# Nanobody edits against protease synthase and sporulation negative regulatory protein pai 1

Target, from Bacillota: MEKIEIKKMTVSDAELLQTISIETYRDTFGAYNSEELMRIYLDEAYEINKLMKELQNEQSEFYWAMVDGEIAGYLKLNVDQAQSEKMGDHFLEIERIYVRSAFKANGIGSTLMALAIQRAQEQQKEAIWLGVWEHNHPALRFYKKHGFSHHSEHIFYMGDDAQTDYIFVKKINGGEMNE

Starting nanobody, numbered sequentially: QVQLQESGGGLVQAGGSLRLSCAASGNTKIIAITGWYRQAPGKERELVASITVDGKTKYADSVKGRFTISRDNAKNTVYLQMNSLKPEDTAVYYCAAQHLVPSGGNRGPRFTEPYWGQGTQVTVSS

The predicted pose of the binder on its target:
């Protein structure tokens, strides 16, 4: 079994984070979007000064998963006002959880998920949430395996093409989600 | 933040042609897709044609071969050339534009709800 080490990012990781984020995002969504649309999105979403500000935000945490000194994947967690949607103070968001293609099926995703759960517990959060595209079937299976279930959804249109992002939630031990 | 102004509608005989224009102003640099929609009386609004920022087009089956969507980036204007018009093409035609949502999550690229123009009437007489 390969040894997986976790390293918390700092602002000095911004350029490497940009490179790895673009790589993993293209691997996940590149086949479903035109090249120019992908380029415009990635230039905005992973613009270097934006990433530097995100890395310095005290309500966000970024982590590398490392295998033998190589980056295997990364994790972005948000709380409070850093969350991408208004879910409330008792939630922790997994905004980004990505494994590089060369390292898939090596336990990287499960290790990053365990870290997310640990950080939610340490901050006394009642639940973890994430958004996931309806056709990202590998991710959907992975989240369901880890105790996430459908909470709500957002429908958006690309022209006349309706697409759905699911909001999945996992309750943390002792949390109450009576709504 | 984006304003759309349609022009070029009017009354035309069956078999004729019209060219609709959709001029965009405001923050046009983040427009990812522009489309022409139409709504006939008593019917739902439907997509007629769309064009992405990289020039890829899509057409409703009912207009394929007769309508052409194009874009002039220098003028921030999208056109719909409508040839061989039929009475069934009678409708109010709306231009719509969608921006990218500023989110880098584990979701695909997302778009705003469309920004709509005011519409332009096209009437095709038999």
């Amino acid at each position: 079994m390969e040894k997986i080490e976790i390293k918390k990012m700092t602002v000095s990781d911004a350029e490497l984070l940009q490179t790895i984020s673009i790589e993993t995002y293209r691997d996940t969504f590149g086949a479903y979007n035109s090249e120019e649309l992908m380029r415009i999105y990635l230039d905005e979403a992973y613009e270097i000064n934006k990433l530097m500000k995100e890395l310095q935000n005290e309500q966000s945490e970024f982590y590398w998963a490392m295998v033998d000194g190589e980056i295997a994947g990364y994790l972005k967690l948000n709380v409070d006002q850093a969350q991408s949607e208004k879910m409330g103070d008792h939630f922790l968001e997994i905004e980004r959880i990505y494994v590089r293609s060369a390292f898939k099926a090596n336990g990287i995703g499960s290790t990053l998920m365990a870290l997310a759960i640990q950080r939610a517990q340490e901050q006394q959060k009642e639940a973890i949430w994430l958004g996931v595209w309806e056709h990202n079937h590998p991710a959907l299976r992975f989240y369901k395996k880890h105790g996430f279930s459908h909470h709500s959804e957002h429908i958006f249109y690309m022209g006349d093409d309706a697409q759905t992002d699911y909001i999945f939630v996992k309750k943390i031990n002792g949390g109450e989600m009576n709504e | 933040q984006v304003q759309l102004q349609e022009s070029g509608g009017g009354l035309v005989q069956a078999g004729g042609s019209l060219r609709l224009s959709c001029a965009a102003s405001g923050n046009t640099k983040i427009i990812a897709i522009t489309g022409w929609y139409r709504q006939a009386p008593g019917k739902e609004r439907e997509l007629v044609a769309s064009i992405t920022v990289d020039g890829k087009t899509k057409y409703a089956d009912s207009v394929k071969g007769r309508f052409t969507i194009s874009r002039d980036n220098a003028k921030n204007t999208v056109y719909l050339q409508m040839n061989s018009l039929k009475p069934e093409d009678t409708a109010v035609y709306y231009c719509a534009a969608q921006h990218l949502v500023p989110s880098g999550g584990n979701r695909g690229p997302r778009f705003t709800e469309p920004y709509w123009g005011q519409g332009t009437q096209v009437t095709v007489s038999s």

All structures and outcomes here were computed, and none was confirmed by experiment.

## Trial 1

The predicted effect of V to T at position 53 and G to Y at position 104 on binding was strongly negative. In the starting design, V53 (CDR2) rested against target E36 and I40, while the G104 backbone (CDR3) hydrogen-bonded to target Y41, Y46 and R96. The variant had no reliable pose. A ring may not fit where glycine sat, though the polar threonine could also have contributed.

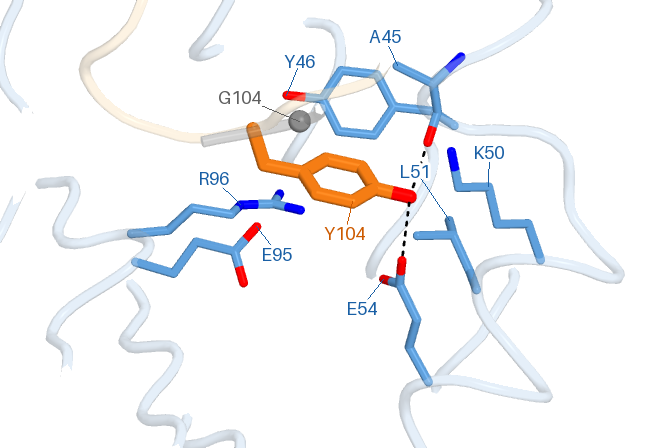
G to Y at position 104 near target Y46, E95 and R96, with the old side chain gray, the new one orange and target residues blue. The close-ups each come from a single predicted structure, whose polar contacts are dashed; the text counts only contacts that most of the models share.

## Trial 2

Predicted binding with D to Q at position 54 and G to K at position 105 worsened sharply. D54 (CDR2) had hydrogen-bonded to target S34, and the G105 backbone (CDR3) to target Y98. The variant could not be placed with confidence. Either longer side chain might have disrupted these close approaches.

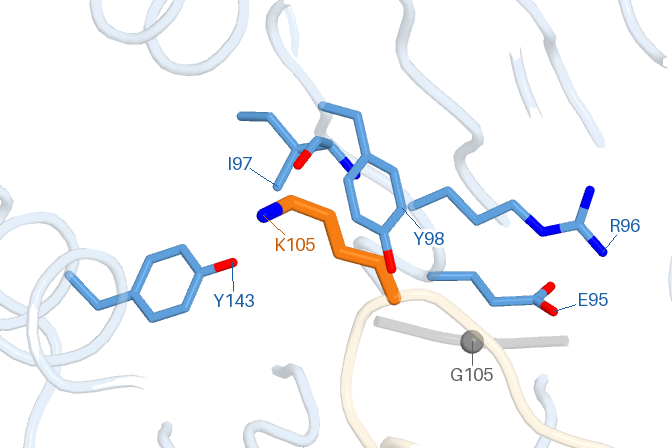
G to K at position 105, laid onto the earlier pose, near target R96 and Y98.

## Trial 3

Against the working design, I to L at position 30 was predicted to give a far better binder. In CDR1, I30 had only grazed target E44, whereas leucine settled against it, perhaps because it branches farther from the backbone. Binder P102 also gained contacts with target A45 and K50, although binder R110 lost its salt bridge to target D165. L30 was carried forward.

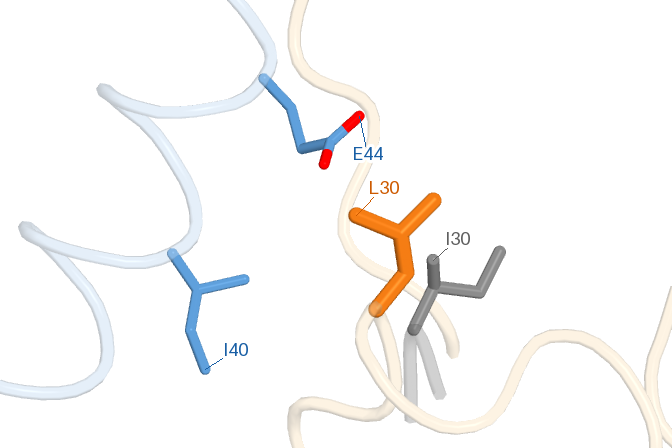
I to L at position 30 beside target I40 and E44.

## Trial 4

Introducing S to D at position 103 and R to E at position 107 gave tighter predicted binding. In CDR3, D103 kept serine's hydrogen bonds to target Y41 and R96. E107 gave up arginine's salt bridge to target E85 and backbone bond to Y25, stayed against target G131 and D165, and added V132. These contacts did not readily explain the gain, particularly with an acid beside D165. Both edits were kept.

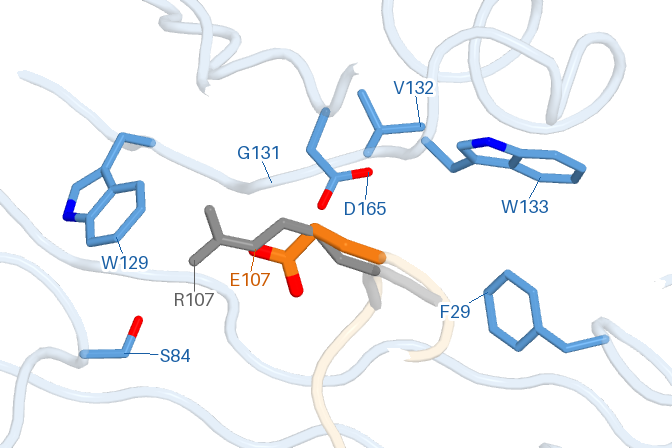
R to E at position 107 near target G131, V132 and D165.

## Trial 5

Benchmarked against the working design, the variant with D to G at position 54 and R to L at position 110 ranked far lower for predicted binding. No dependable pose emerged. Glycine removed the side chain that met target S34, and leucine could not replace the salt bridges that R110 (CDR3) by then made with target E85 and D165. Either loss may have mattered.

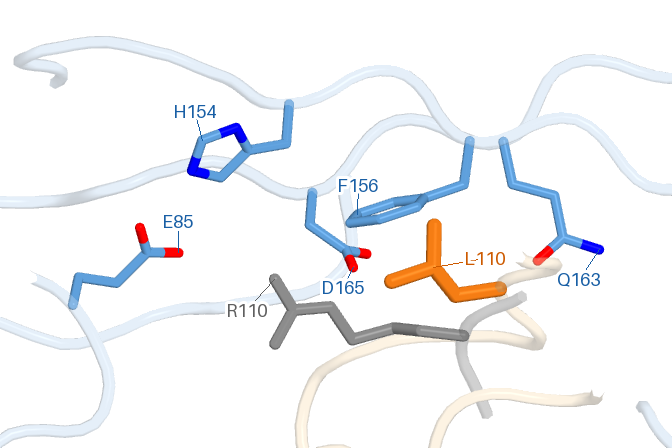
R to L at position 110, laid onto the earlier pose, near target E85, F156 and D165.

## Trial 6

The modelled effect of G to E at position 104 and G to K at position 108 on binding was severely negative. G104 had supplied backbone hydrogen bonds, while G108 (CDR3) had lightly brushed target Y25, F29, Y41 and W133. The variant's placement was uncertain. Long, charged side chains may have been hard to accommodate in such aromatic surroundings.

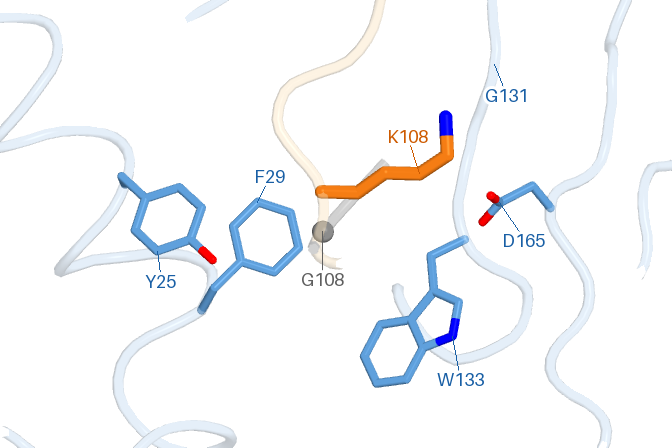
G to K at position 108 among target Y25, F29 and W133.

## Trial 7

Expected binding with N to D at position 106 and P to G at position 109 worsened greatly. In CDR3, N106 had hydrogen-bonded to the backbone of target I94, E95 and I97, and P109 had lain against target Y25, N33, L37 and Y41. No trustworthy pose resulted. Aspartate lacks asparagine's hydrogen-bond donor, and glycine lacks proline's bulk and rigidity, so either could have been responsible.

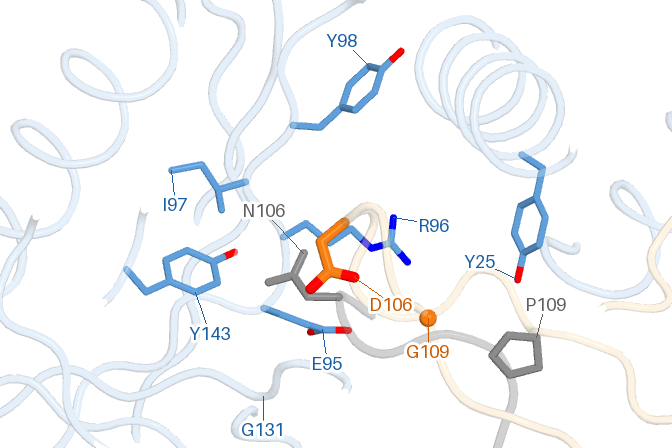
N to D at position 106 and P to G at position 109 near target Y25, E95 and I97.

## Trial 8

Against the working design, P to I at position 109 was predicted to leave a much poorer binder. Isoleucine retained proline's partners, reached target M38 and added a backbone hydrogen bond to target Y25. However, binder N106 lost contact with target I94 and R96, and binder V53 with target E36. The local gain may have displaced the rest of the loop.

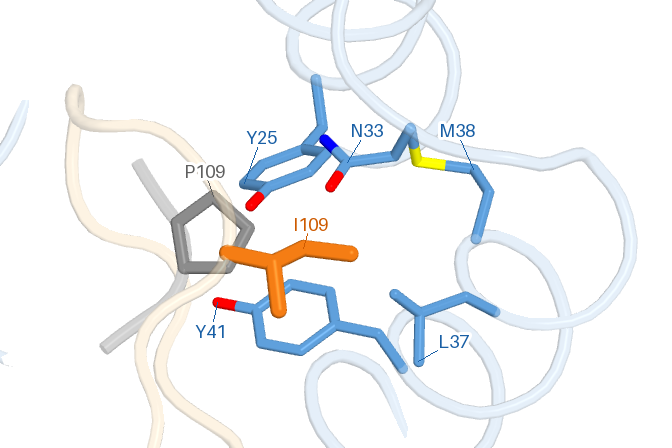
P to I at position 109 among target Y25, L37, M38 and Y41.

## Trial 9

Introducing G to D at position 108 and R to H at position 110 gave much looser predicted binding, with no credible pose. Aspartate brought charge to a position bordered by target F29 and W133. Histidine, shorter than arginine and mostly neutral, probably could not sustain the salt bridges to target E85 and D165. The two effects were not separated.

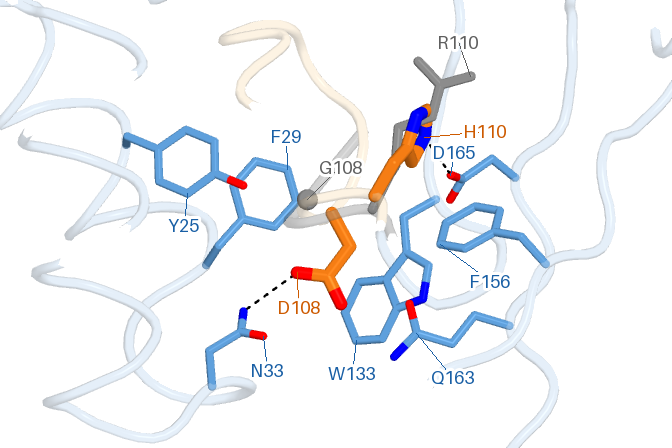
G to D at position 108 and R to H at position 110 near target F29, W133 and D165.

## Trial 10

Benchmarked against the working design, the variant with G to Q at position 104 ranked far lower for predicted binding. This edit alone left the binder without a reliable pose. Together with the tyrosine and glutamate variants, it suggested that the backbone bonds to target Y41, Y46 and R96 depended on glycine's small size or conformational freedom.

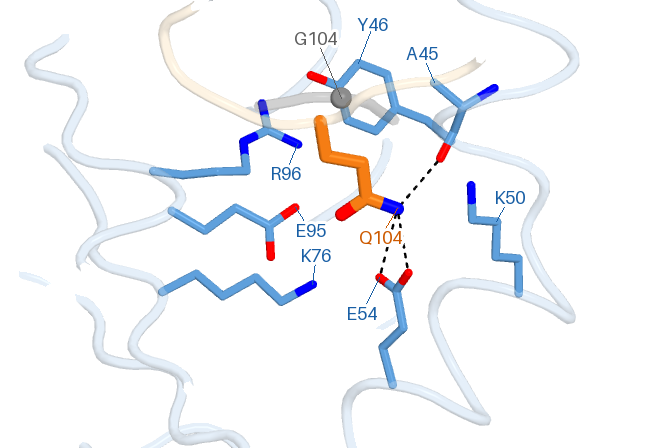
G to Q at position 104 near target Y46, E95 and R96.

## Trial 11

The predicted effect of G to N at position 108 and P to I at position 109 on binding was positive. Where glycine had made only glancing contact, N108 lay against target F29 and W133 and hydrogen-bonded to target N33 and Q163. I109 nestled against target N33, L37, M38 and Y41, its backbone bonding to target Y25 and Q163. Because isoleucine alone had fared badly, asparagine made the difference in this pairing, perhaps by anchoring the loop with its neutral amide. Both edits joined the working design.

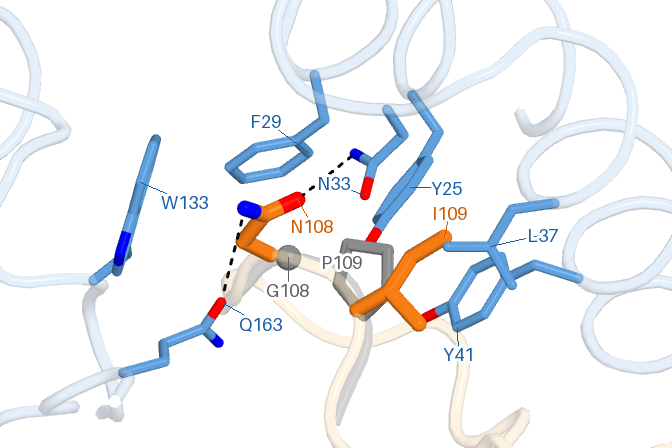
G to N at position 108 and P to I at position 109 near target F29, L37, W133 and Q163.

## Trial 12

Computed binding with G to Q at position 104 and I to V at position 109 worsened sharply. Q104 touched target E95 in place of glycine's backbone bonds, V109 held none of isoleucine's contacts steadily, and binder D103 lost its bonds to target Y41 and R96. Given trial 10, glutamine may have sufficed to unseat the loop, leaving valine's role unclear.

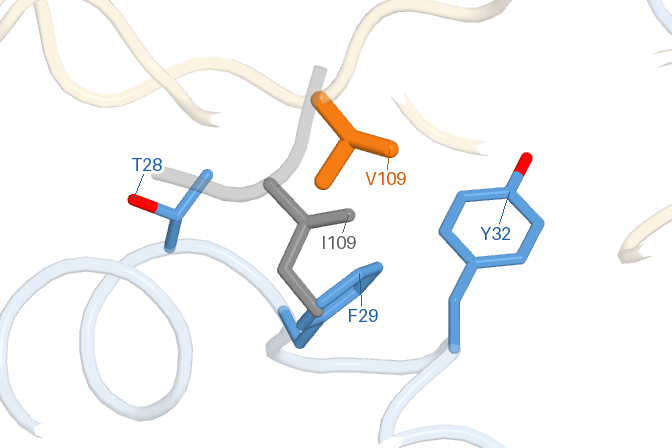
I to V at position 109, with the old binder laid onto the new pose, near target T28, F29 and Y32.

## Trial 13

Against the working design, E to N at position 107 and R to F at position 110 were predicted to make a far poorer binder. E107 had fitted against target G131, V132 and D165, and R110 had touched target F156 and paired with D165. The variant's pose was unresolved. Phenylalanine could not form that salt bridge, a plausible cause, though asparagine's share was unknown.

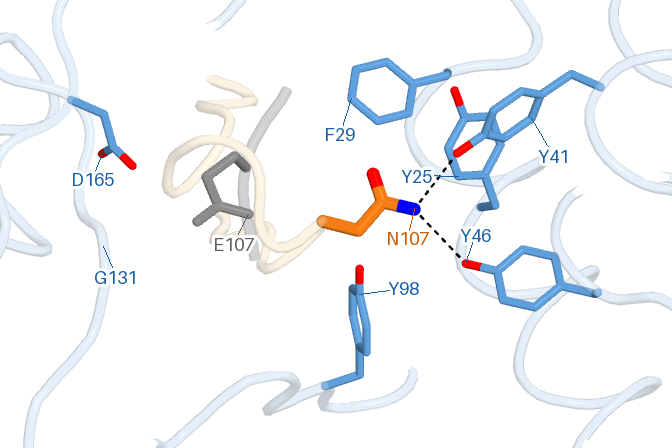
E to N at position 107 near target Y25, G131 and D165.

## Trial 14

Introducing P to I at position 102 gave looser predicted binding. Isoleucine kept this CDR3 position's contacts with target E44 and A45 and added Y41. However, binder D103 and N106 lost hydrogen bonds to target R96 and I94, respectively. Proline's ring may have held the following stretch in shape.

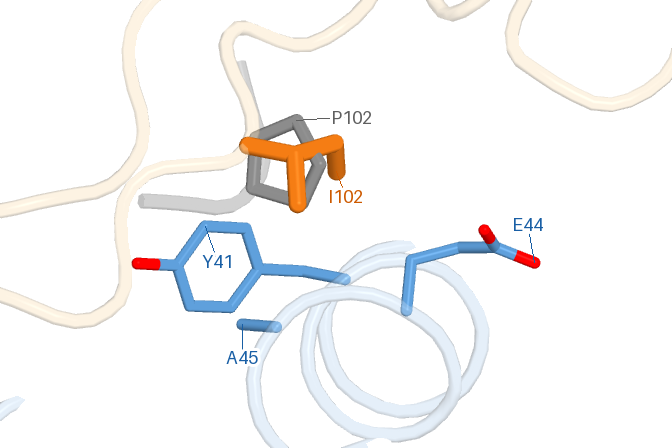
P to I at position 102 beside target Y41, E44 and A45.

## Trial 15

Benchmarked against the working design, the variant with F to W at position 111 ranked lower for predicted binding. F111 (CDR3) had spanned target L37, Y157 and M158. Tryptophan lost L37, and the neighbouring binder R110 lost its salt bridge to target D165, suggesting that the larger ring fitted less well.

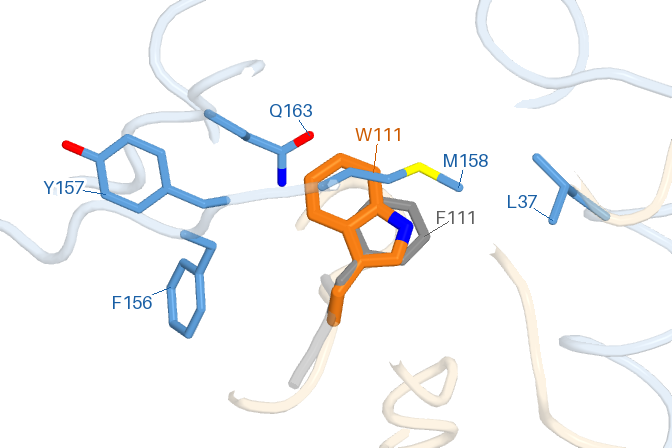
F to W at position 111 near target L37, Y157 and M158.

## Trial 16

The modelled effect of G to W at position 105 and E to Y at position 107 on binding was negative. Y107 preserved glutamate's contacts. W105 leaned on target E95 but lost glycine's backbone bond to target Y98, while binder D103 and N106 also shed bonds. Tryptophan's bulk seemed the likelier cause, although it was not tested alone.

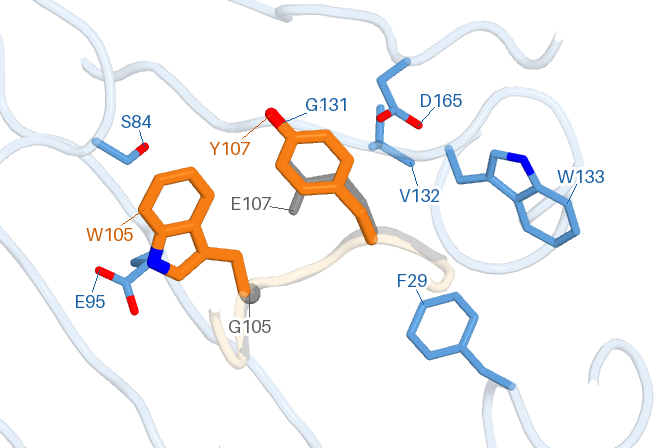
G to W at position 105 and E to Y at position 107 near target E95, G131 and D165.

## Trial 17

Predicted binding with L to Q at position 30 and L to W at position 100 worsened greatly. L30 had rested on target E44, and L100 (CDR3) on the helical residues L37, I40 and Y41 of the target. No convincing pose was found. Tryptophan may have overfilled that patch, or glutamine may have weakened the nonpolar contact in CDR1.

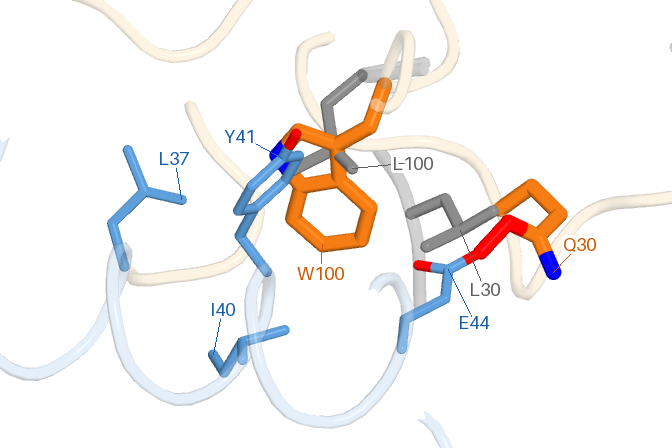
L to Q at position 30 and L to W at position 100 near target L37, I40, Y41 and E44.

## Trial 18

Against the working design, I to V at position 33 and D to N at position 103 were predicted to leave binding about unchanged. V33 (CDR1) still touched target M158, and N103 kept the hydrogen bonds to target Y41 and R96, suggesting that these bonds did not need a negative charge. Neither edit was retained.

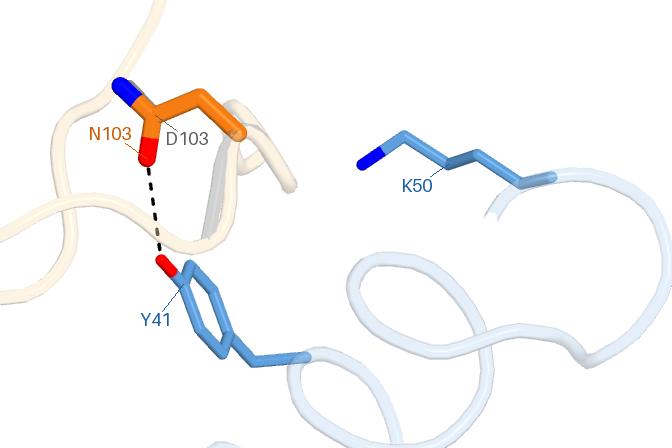
D to N at position 103 near target Y41 and K50.

## Final design

The best design came from trial 11 and carried L30, D103, E107, N108 and I109. Its pose was confidently modelled, and it was predicted to bind far better than the start.

Final sequence: QVQLQESGGGLVQAGGSLRLSCAASGNTKLIAITGWYRQAPGKERELVASITVDGKTKYADSVKGRFTISRDNAKNTVYLQMNSLKPEDTAVYYCAAQHLVPDGGNENIRFTEPYWGQGTQVTVSS

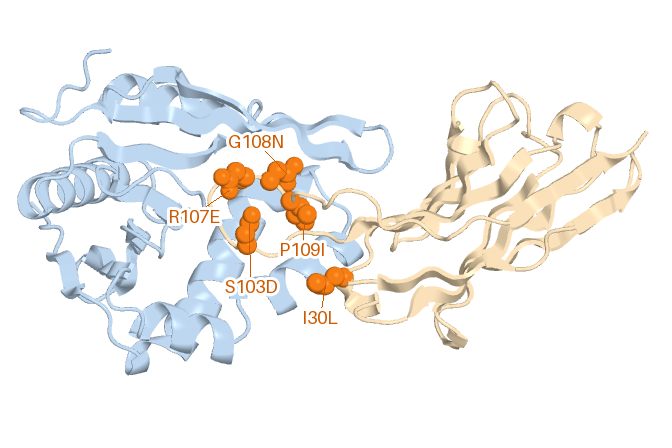
The final complex, with the target pale blue, the binder pale orange and side chains that differ from the start as orange spheres.

## What the predictions favored

CDR3 carried most of the interface. The predictions favored binder P102, a small hydrogen-bonding residue at 103, glycines at 104 and 105, and N106 against the target backbone at I94, E95 and I97. Position 107 kept similar contacts with several side chains. The neutral amide of N108 suited target F29, N33, W133 and Q163, and I109 was favored only alongside it. R110 supplied a positive charge for target D165.

Moderately sized nonpolar residues suited the flanks: binder L30 on target E44, V53 and L100 around target L37 and I40, and F111 on target L37, Y157 and M158. Binder D54 bonded to target S34, and the unedited K29 and K58 paired with target E44 and D160.

The predictions argued most clearly against replacing binder G104 or P102, or enlarging F111. Bulk at 100 or 105, charge at 108 and loss of D54, N106 or R110 were also disfavored, though only in paired edits. Extra local contacts were a poor trade when the backbone hydrogen bonds of CDR3 were lost.